Designing a nanobody against a bacterial VRR-NUC domain-containing protein

A tryptophan near the end of the chain is the most distinctive residue of this site on the target, a bacterial VRR-NUC domain-containing protein. It sits on a helix among both hydrophobic and charged neighbours, and the binder facing it is a 126-residue nanobody. All structures and outcomes here are computed, with no affinity measurements behind them.

Target sequence: MPKKKKPLIPLLPEVMDFRLANDERLEKKIQSDIMKYLKSVPYSSFAKIAQGPWSKDGVSDIVGCFYGRSVVMEVKRKTTEPTALQATYLNDNVKARGFSAVVRSVPDAKEVIRRIWFQIRNEI

Starting binder: EVQLVESGGGLVQAGDSLRLSCTASGRISSGADMAWFRQAPGKEREFVSVIDLADGSTDYADSVRGRFSISADSAKNTVYLQMNSLKPEDTAVYYCAVDLFGFLKFKGSEELAQHWGQGTQVTVSS

Here is the predicted structure of the unmutated complex.
Amino acid sequence: MPKKKKPLIPLLPEVMDFRLANDERLEKKIQSDIMKYLKSVPYSSFAKIAQGPWSKDGVSDIVGCFYGRSVVMEVKRKTTEPTALQATYLNDNVKARGFSAVVRSVPDAKEVIRRIWFQIRNEI
Amino acid sequence: EVQLVESGGGLVQAGDSLRLSCTASGRISSGADMAWFRQAPGKEREFVSVIDLADGSTDYADSVRGRFSISADSAKNTVYLQMNSLKPEDTAVYYCAVDLFGFLKFKGSEELAQHWGQGTQVTVSS
Repeated sequence: MPKKKKPLIPLLPEVMDFRLANDERLEKKIQSDIMKYLKSVPYSSFAKIAQGPWSKDGVSDIVGCFYGRSVVMEVKRKTTEPTALQATYLNDNVKARGFSAVVRSVPDAKEVIRRIWFQIRNEI
Repeated sequence: EVQLVESGGGLVQAGDSLRLSCTASGRISSGADMAWFRQAPGKEREFVSVIDLADGSTDYADSVRGRFSISADSAKNTVYLQMNSLKPEDTAVYYCAVDLFGFLKFKGSEELAQHWGQGTQVTVSS
């Protein structure tokens, strides 16, 4: 019998996890378009994180800030989920009072920005 | 910061056309939406139309669909509202709005915009 998939570490409820659009393209293309959107977001600074064989596993694909708040985003395809190490990183950022998300499309990334802005708009 | 200036309002007769302009000062991100809202006397401000500056896609309130057309000239930081077949019920102050983050294409709600113009009066007489 084929092996069961590795059990995933549950995401904390504060981690945003969206599937607002049906984007079936390769993850690399989805990530590129999400970065293009995020570069257009004022009052933010985002970078794509290069993953190498010697770097710490689990660091989110996209790391940055929006109005001084930490924001990390893991990019996945529609049918995939964060690995255990990726989920740990997302959860740790939330525990540190940052914002963490799993995004699978540009509309997902827009929703992340929208929810953060609504939470902070009266403070900024 | 971003400032919006509307122009082109006026008094016209039913059936006439009118074109509104809204020019943004400062840089507007390529991912922003620009929109028109309107407020008739004694009513709440309502969504009219939106354009996504990145891909040019548009949306309209049902009450104006087919009669109004939104367009943008990104080189001039200007959005236009072409209003055809005007009716007395189109009488309102028309406001230009900017959504710096691209939210309005999901929901045409006034709380999603961050910057507003002063408004321009459109009066359509019978």

Numbering runs sequentially along each chain and follows no antibody scheme. At the start, the binder's steady contacts come from CDR3. Its F101 lies against target V41, P42, F66, Y67, I113 and W117 and makes a backbone hydrogen bond to target Y37. Binder L100, F103, F106, E111, L112 and Q114 supply the rest. Both chains have an E111, so watch which is meant.

1. L100A+G102E is likely detrimental to predicted binding, relative to the starting design. In CDR3, L100 rests on target P42 and G102 grazes target K110, but the variant cannot be placed reliably on the target. Alanine offers less hydrophobic surface, and glutamate adds bulk and charge where glycine allows a tight turn, so either could be responsible.

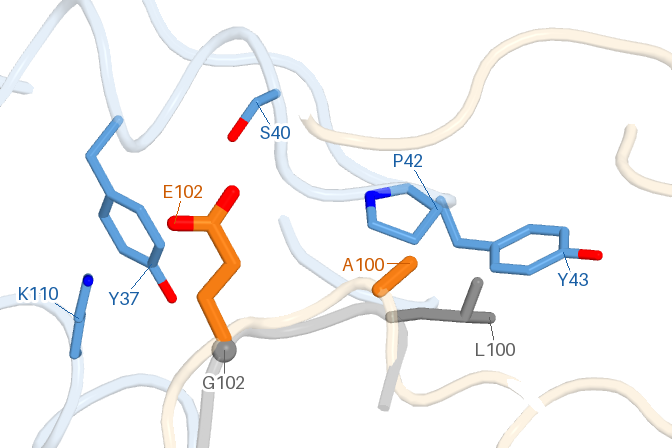
Binder L100A+G102E near target Y37, P42 and K110, with old side chains in gray, new ones in orange and target residues in blue. Dashes in these pictures mark polar contacts in a single prediction; the text counts only contacts that most of the models share.

2. Introduce F101S and what you get is a predicted decline in binding. This CDR3 phenylalanine occupies the hydrophobic patch around target V41, F66, I113 and W117, and with serine no convincing bound arrangement emerges. A small polar side chain presumably cannot cover the surface that the ring buries.

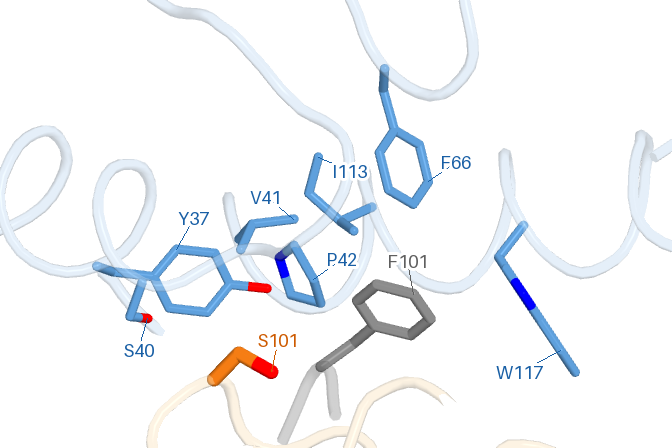
Binder F101S with target V41, P42, F66, I113 and W117.

3. The binder with F103R+A113P is expected to bind less avidly than the working design, which is still the starting sequence. In CDR3, F103 lies across target I113, R114 and W117, and A113 just reaches target W117. The variant's contacts are too uncertain to read. Arginine might be repelled by target R114, or proline might distort the base of the loop.

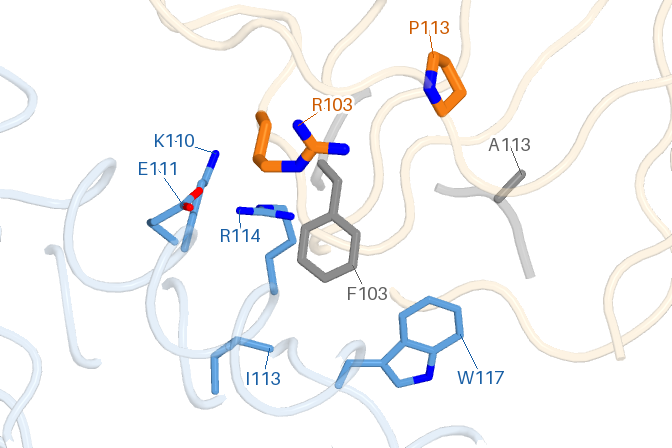
Binder F103R+A113P with target K110, I113, R114 and W117.

4. Adding D52S should make binding tighter, according to the prediction. Neither aspartate nor serine at this CDR2 position keeps a lasting contact with the target, so the contacts do not explain the gain. An indirect effect on loop shape is possible. D52S enters the working design.

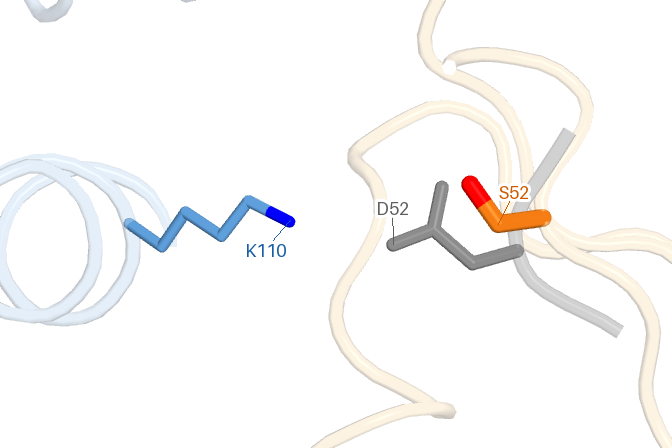
Binder D52S shown with target K110.

5. With G31S+F103Y, the binder is predicted to grip the target far worse. Beforehand, G31 in CDR1 brushes target S40 and F103 covers target I113, R114 and W117; afterwards there is no dependable model of the complex. The tyrosine hydroxyl may be awkward to bury, though the loss of glycine could also matter. Neither substitution stays.

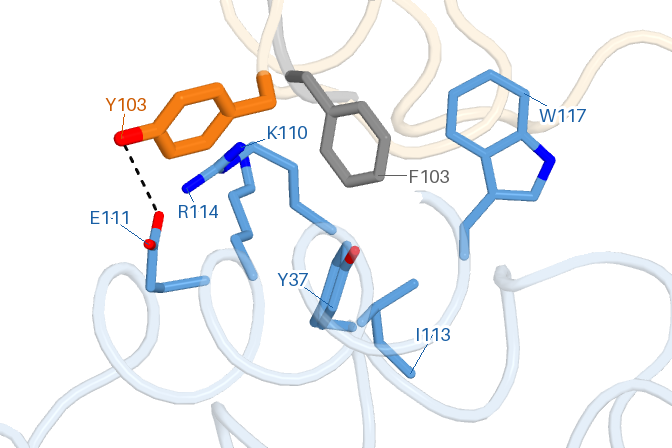
Binder F103Y with target E111, I113, R114 and W117.

6. When introduced together, F103T+K107H+L112E improve predicted binding. All three are in CDR3. T103 gives up the ring's contacts with target I113 and W117 and sits against target K110 and R114. H107 hydrogen bonds to target E111 and leans on target R114, where the lysine had no steady partner. E112 keeps leucine's contacts with target R114 and F118 and adds a salt bridge to that arginine. Polar partners plausibly suit this charged stretch of helix, but the credit cannot be divided. All three carry forward.

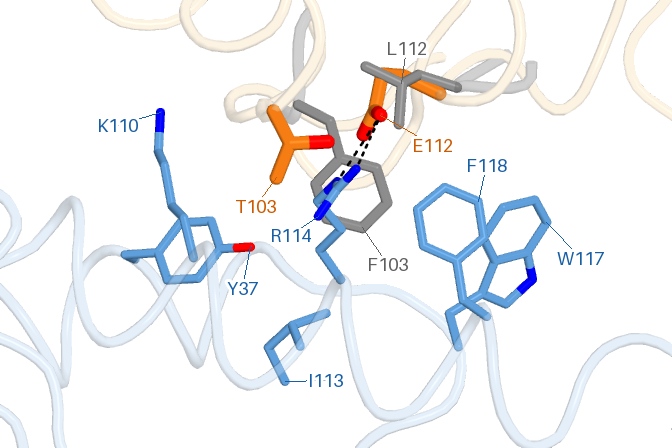
Binder F103T+L112E with target K110, I113, R114, W117 and F118.

7. S29T+L100F+T103P is predicted to be strongly detrimental relative to the working design. S29 in CDR1 skims target S40 and P42, L100 meets target P42, and T103 meets target K110 and R114, whereas the variant has no trustworthy placement. Proline is a reasonable suspect because it restricts the backbone and removes an amide hydrogen, but it is not tested alone. The set is dropped.

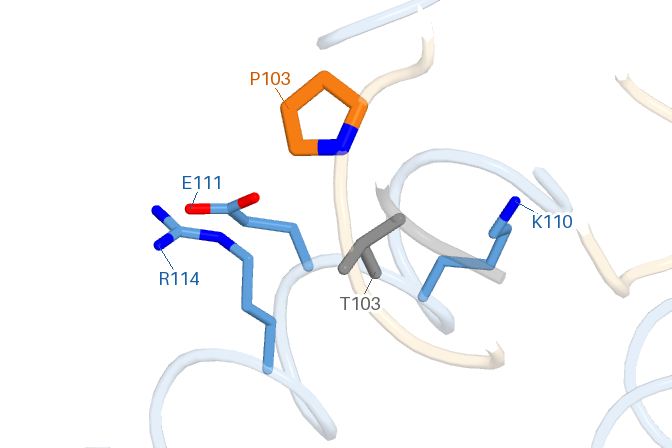
Binder T103P with target K110, E111 and R114.

8. Introduce G31Y and you get essentially no shift in computed binding. Where glycine only grazes target S40, tyrosine spreads over target K36, Y37 and S40, and binder S29 gains a hydrogen bond to that serine. The cost of desolvating these groups or ordering the loop may cancel the added contact. The working design is unchanged.

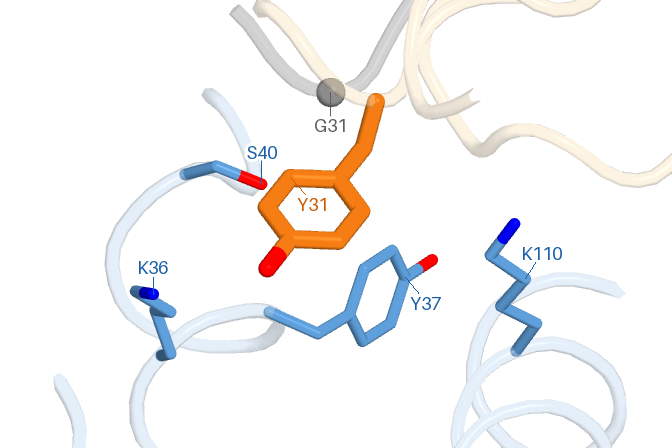
Binder G31Y with target K36, Y37 and S40.

9. The binder with F101L+H107N is expected to bind far less avidly than the working design. L101 retains the backbone hydrogen bond to target Y37 and still touches target F66, I113 and W117, but loses target V41 and P42. N107 loses the hydrogen bond to target E111 and hardly reaches target R114. Both replacements seem too small to span the original contacts, and both are discarded.

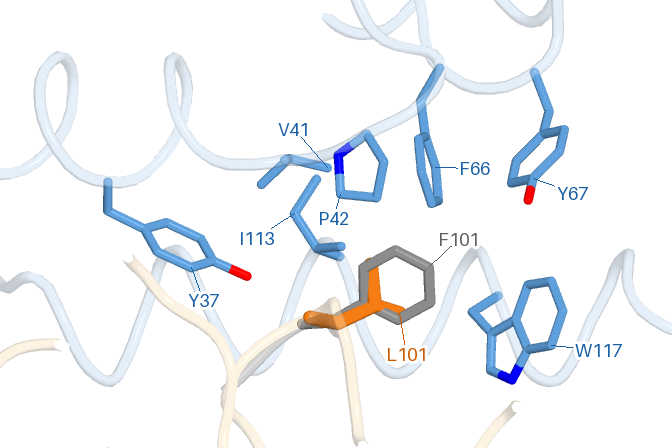
Binder F101L with target Y37, V41, P42, F66, I113 and W117.

10. Adding T103D should make binding much weaker in the model. Aspartate still lies against target K110 and R114, which looks attractive, but it also brings its negative charge close to target E111. That repulsion is the likely cause, and a new hydrogen bond from binder S29 to the backbone of target S40 does not make up the loss. Threonine stays.

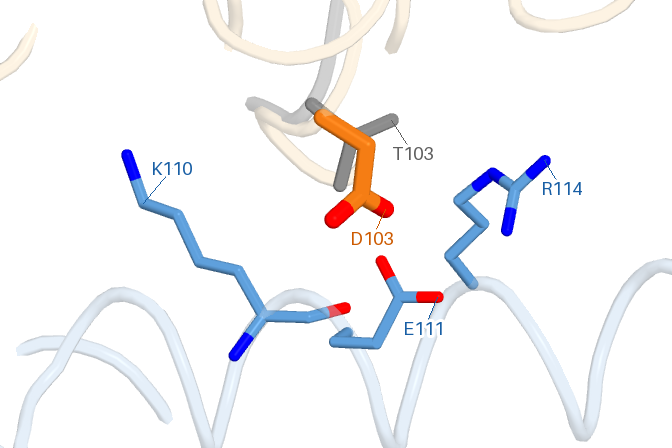
Binder T103D with target K110, E111 and R114.

11. With S29P+F106R, the binder is predicted to grip the target better. P29 settles on target P42, which serine only skims. F106 in CDR3 has by now lost its starting contact with target K110, and arginine in its place reaches target L20, in a loop. Proline may steady CDR1, and arginine's long aliphatic stem may suit the leucine, though neither effect is isolated. Both join the working design.

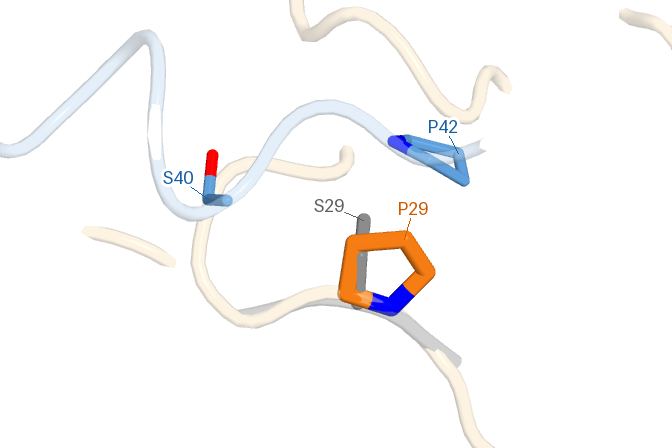
Binder S29P with target S40 and P42.

12. When introduced into this binder, G31L+E111K severely impairs predicted binding. L31 gains contact with target Y37 and S40, and K111 in CDR3 rests on target F118 just as the glutamate does, so the contacts do not account for the drop. One possibility is that the charge reversal is unwelcome beside a helix carrying target R114 and R121. Neither is retained.

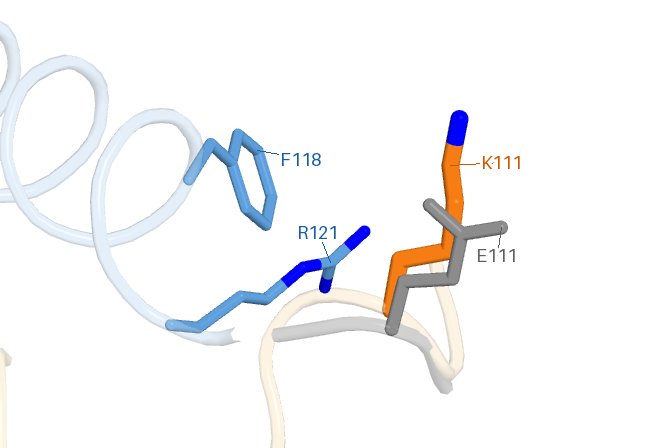
Binder E111K with target F118 and R121.

13. A54S+R106E+E112T is likely detrimental, going by the prediction. S54 in CDR2 picks up only a glancing contact with target K110. Meanwhile E106 loses arginine's contact with target L20, and T112 keeps target F118 but lets go of target R114, salt bridge included. Either loss could explain the decline, and the working design stands.

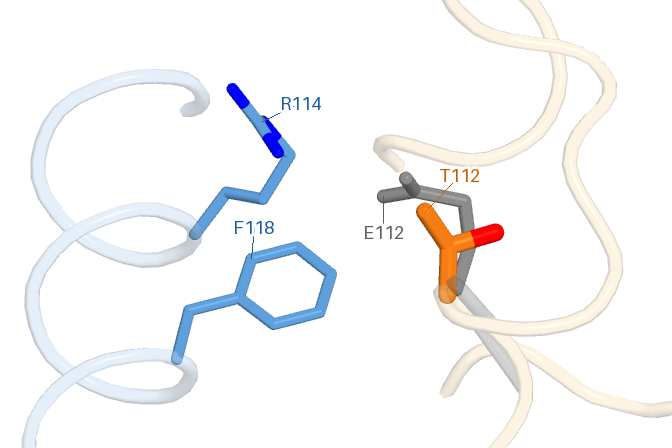
Binder E112T with target R114 and F118.

14. Introduce G31Q and the result is no real shift in predicted binding. Glutamine lies against target Y37 and S40, covering more than glycine does. As with tyrosine in trial 8, this edge of the site seems to have room for a side chain without rewarding it. The substitution is not kept.

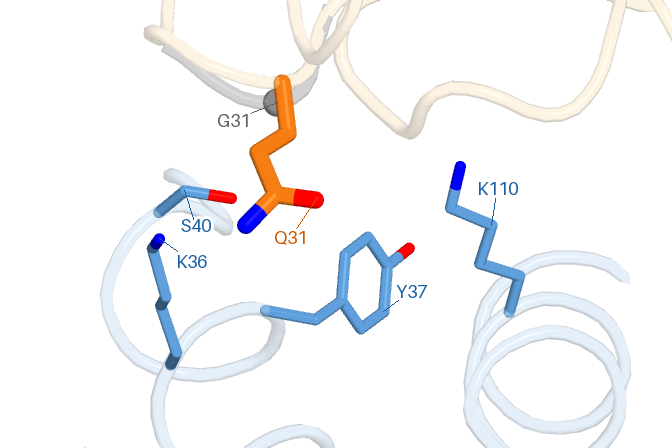
Binder G31Q with target K36, Y37 and S40.

15. The binder with G31Y+G108K is expected to bind more avidly than the working design. Y31 again covers target K36, Y37 and S40, K108 in CDR3 finds no regular partner, and binder E112 slips off target F118. These contacts leave the gain unexplained. Since G31Y alone is neutral in trial 8, the difference might come from K108 influencing the loop, from the pair together, or from the substitutions adopted in between. Both carry forward.

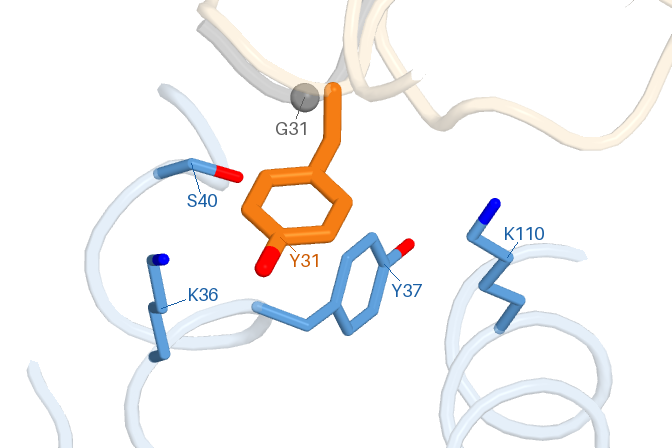
Binder G31Y with target K36, Y37, S40 and K110.

16. Adding P29T+Y31F+R106D should make modelled binding weaker. CDR1 changes little: T29 touches target S40 and P42, and F31 covers the same residues as tyrosine. In CDR3, D106 loses target L20, and the hydrogen bond from binder H107 to target E111 disappears. This echoes trial 13, where an acid at binder position 106 also accompanies a decline, although both trials include other changes. None is adopted.

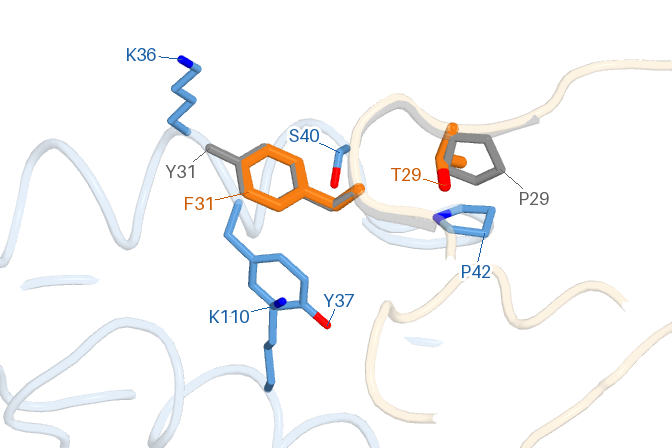
Binder P29T+Y31F with target K36, Y37, S40 and P42.

17. With L100F, the binder is predicted to grip the target about the same. Phenylalanine rests on target P42 as leucine does, so either hydrophobic side chain appears adequate. This hints that the large loss in trial 7 owes more to the other substitutions, though the background has since changed. Leucine stays.

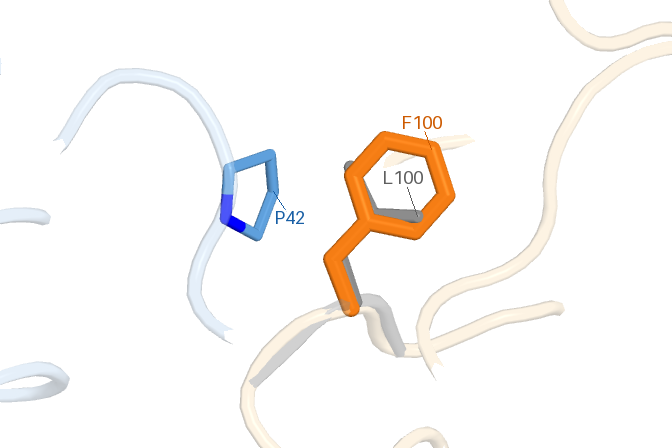
Binder L100F with target P42.

18. When introduced into this binder, S30G+T103N has no appreciable effect on predicted binding. G30 in CDR1 gives up a faint contact with target S40. N103 keeps target K110 and R114 and adds a hydrogen bond to the backbone of that lysine, while binder E112 regains target F118. Asparagine resembles aspartate in shape but is neutral, which supports charge as the problem in trial 10. The pair is not carried forward.

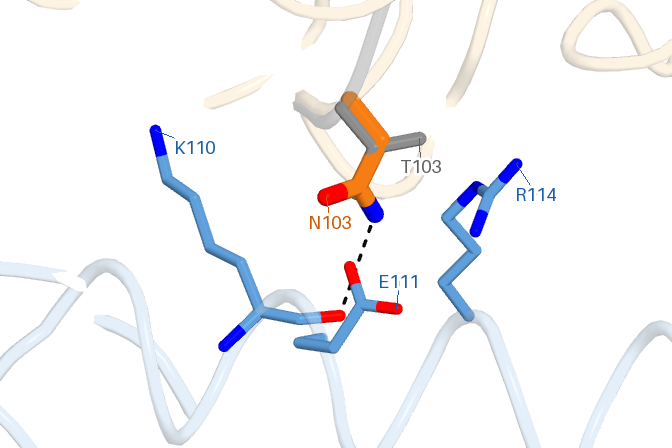
Binder T103N with target K110, E111 and R114.

The best design overall is the one from trial 15, carrying S29P+G31Y+D52S+F103T+F106R+K107H+G108K+L112E. It is predicted to bind far better than the start, and its interface is modelled with confidence.

Final binder: EVQLVESGGGLVQAGDSLRLSCTASGRIPSYADMAWFRQAPGKEREFVSVISLADGSTDYADSVRGRFSISADSAKNTVYLQMNSLKPEDTAVYYCAVDLFGTLKRHKSEEEAQHWGQGTQVTVSS

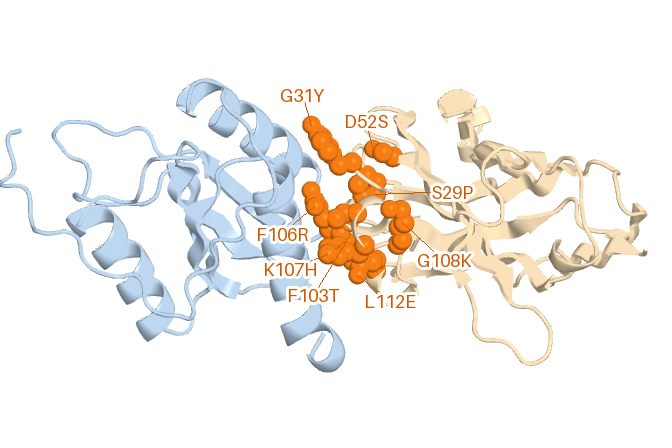
The whole final complex, with the target in pale blue, the binder in pale orange and side chains that differ from the start as orange spheres.

So what does this target want? The predictions favor a hydrophobic anchor with polar partners beside it. The anchor is binder F101, whose ring spans target V41, P42, F66, I113 and W117 while its backbone bonds to target Y37. Next to it, binder position 100 takes leucine or phenylalanine, and G102 makes a backbone hydrogen bond to target K110. Along the charged helix, the favored combination is a small, neutral polar residue at binder 103, histidine at 107 for target E111, and glutamate at 112 for target R114. Binder E111 and Q114 remain against target F118 and W117, respectively.

At the edges, the predictions favor binder P29 against target P42 together with R106 against target L20. Binder Y31 fits over target K36, Y37 and S40, but shows a gain only in company with K108. Serine at binder 52 helps without any steady contact.

The clearest things to avoid in the binder are serine in place of F101 and aspartate at 103, since each lowers predicted binding by itself. Evidence from combined substitutions also argues, less firmly, against leucine at 101, glutamate at 102, proline, arginine or tyrosine at 103, acids at 106, lysine at 111, and giving up the polar contacts of H107 and E112.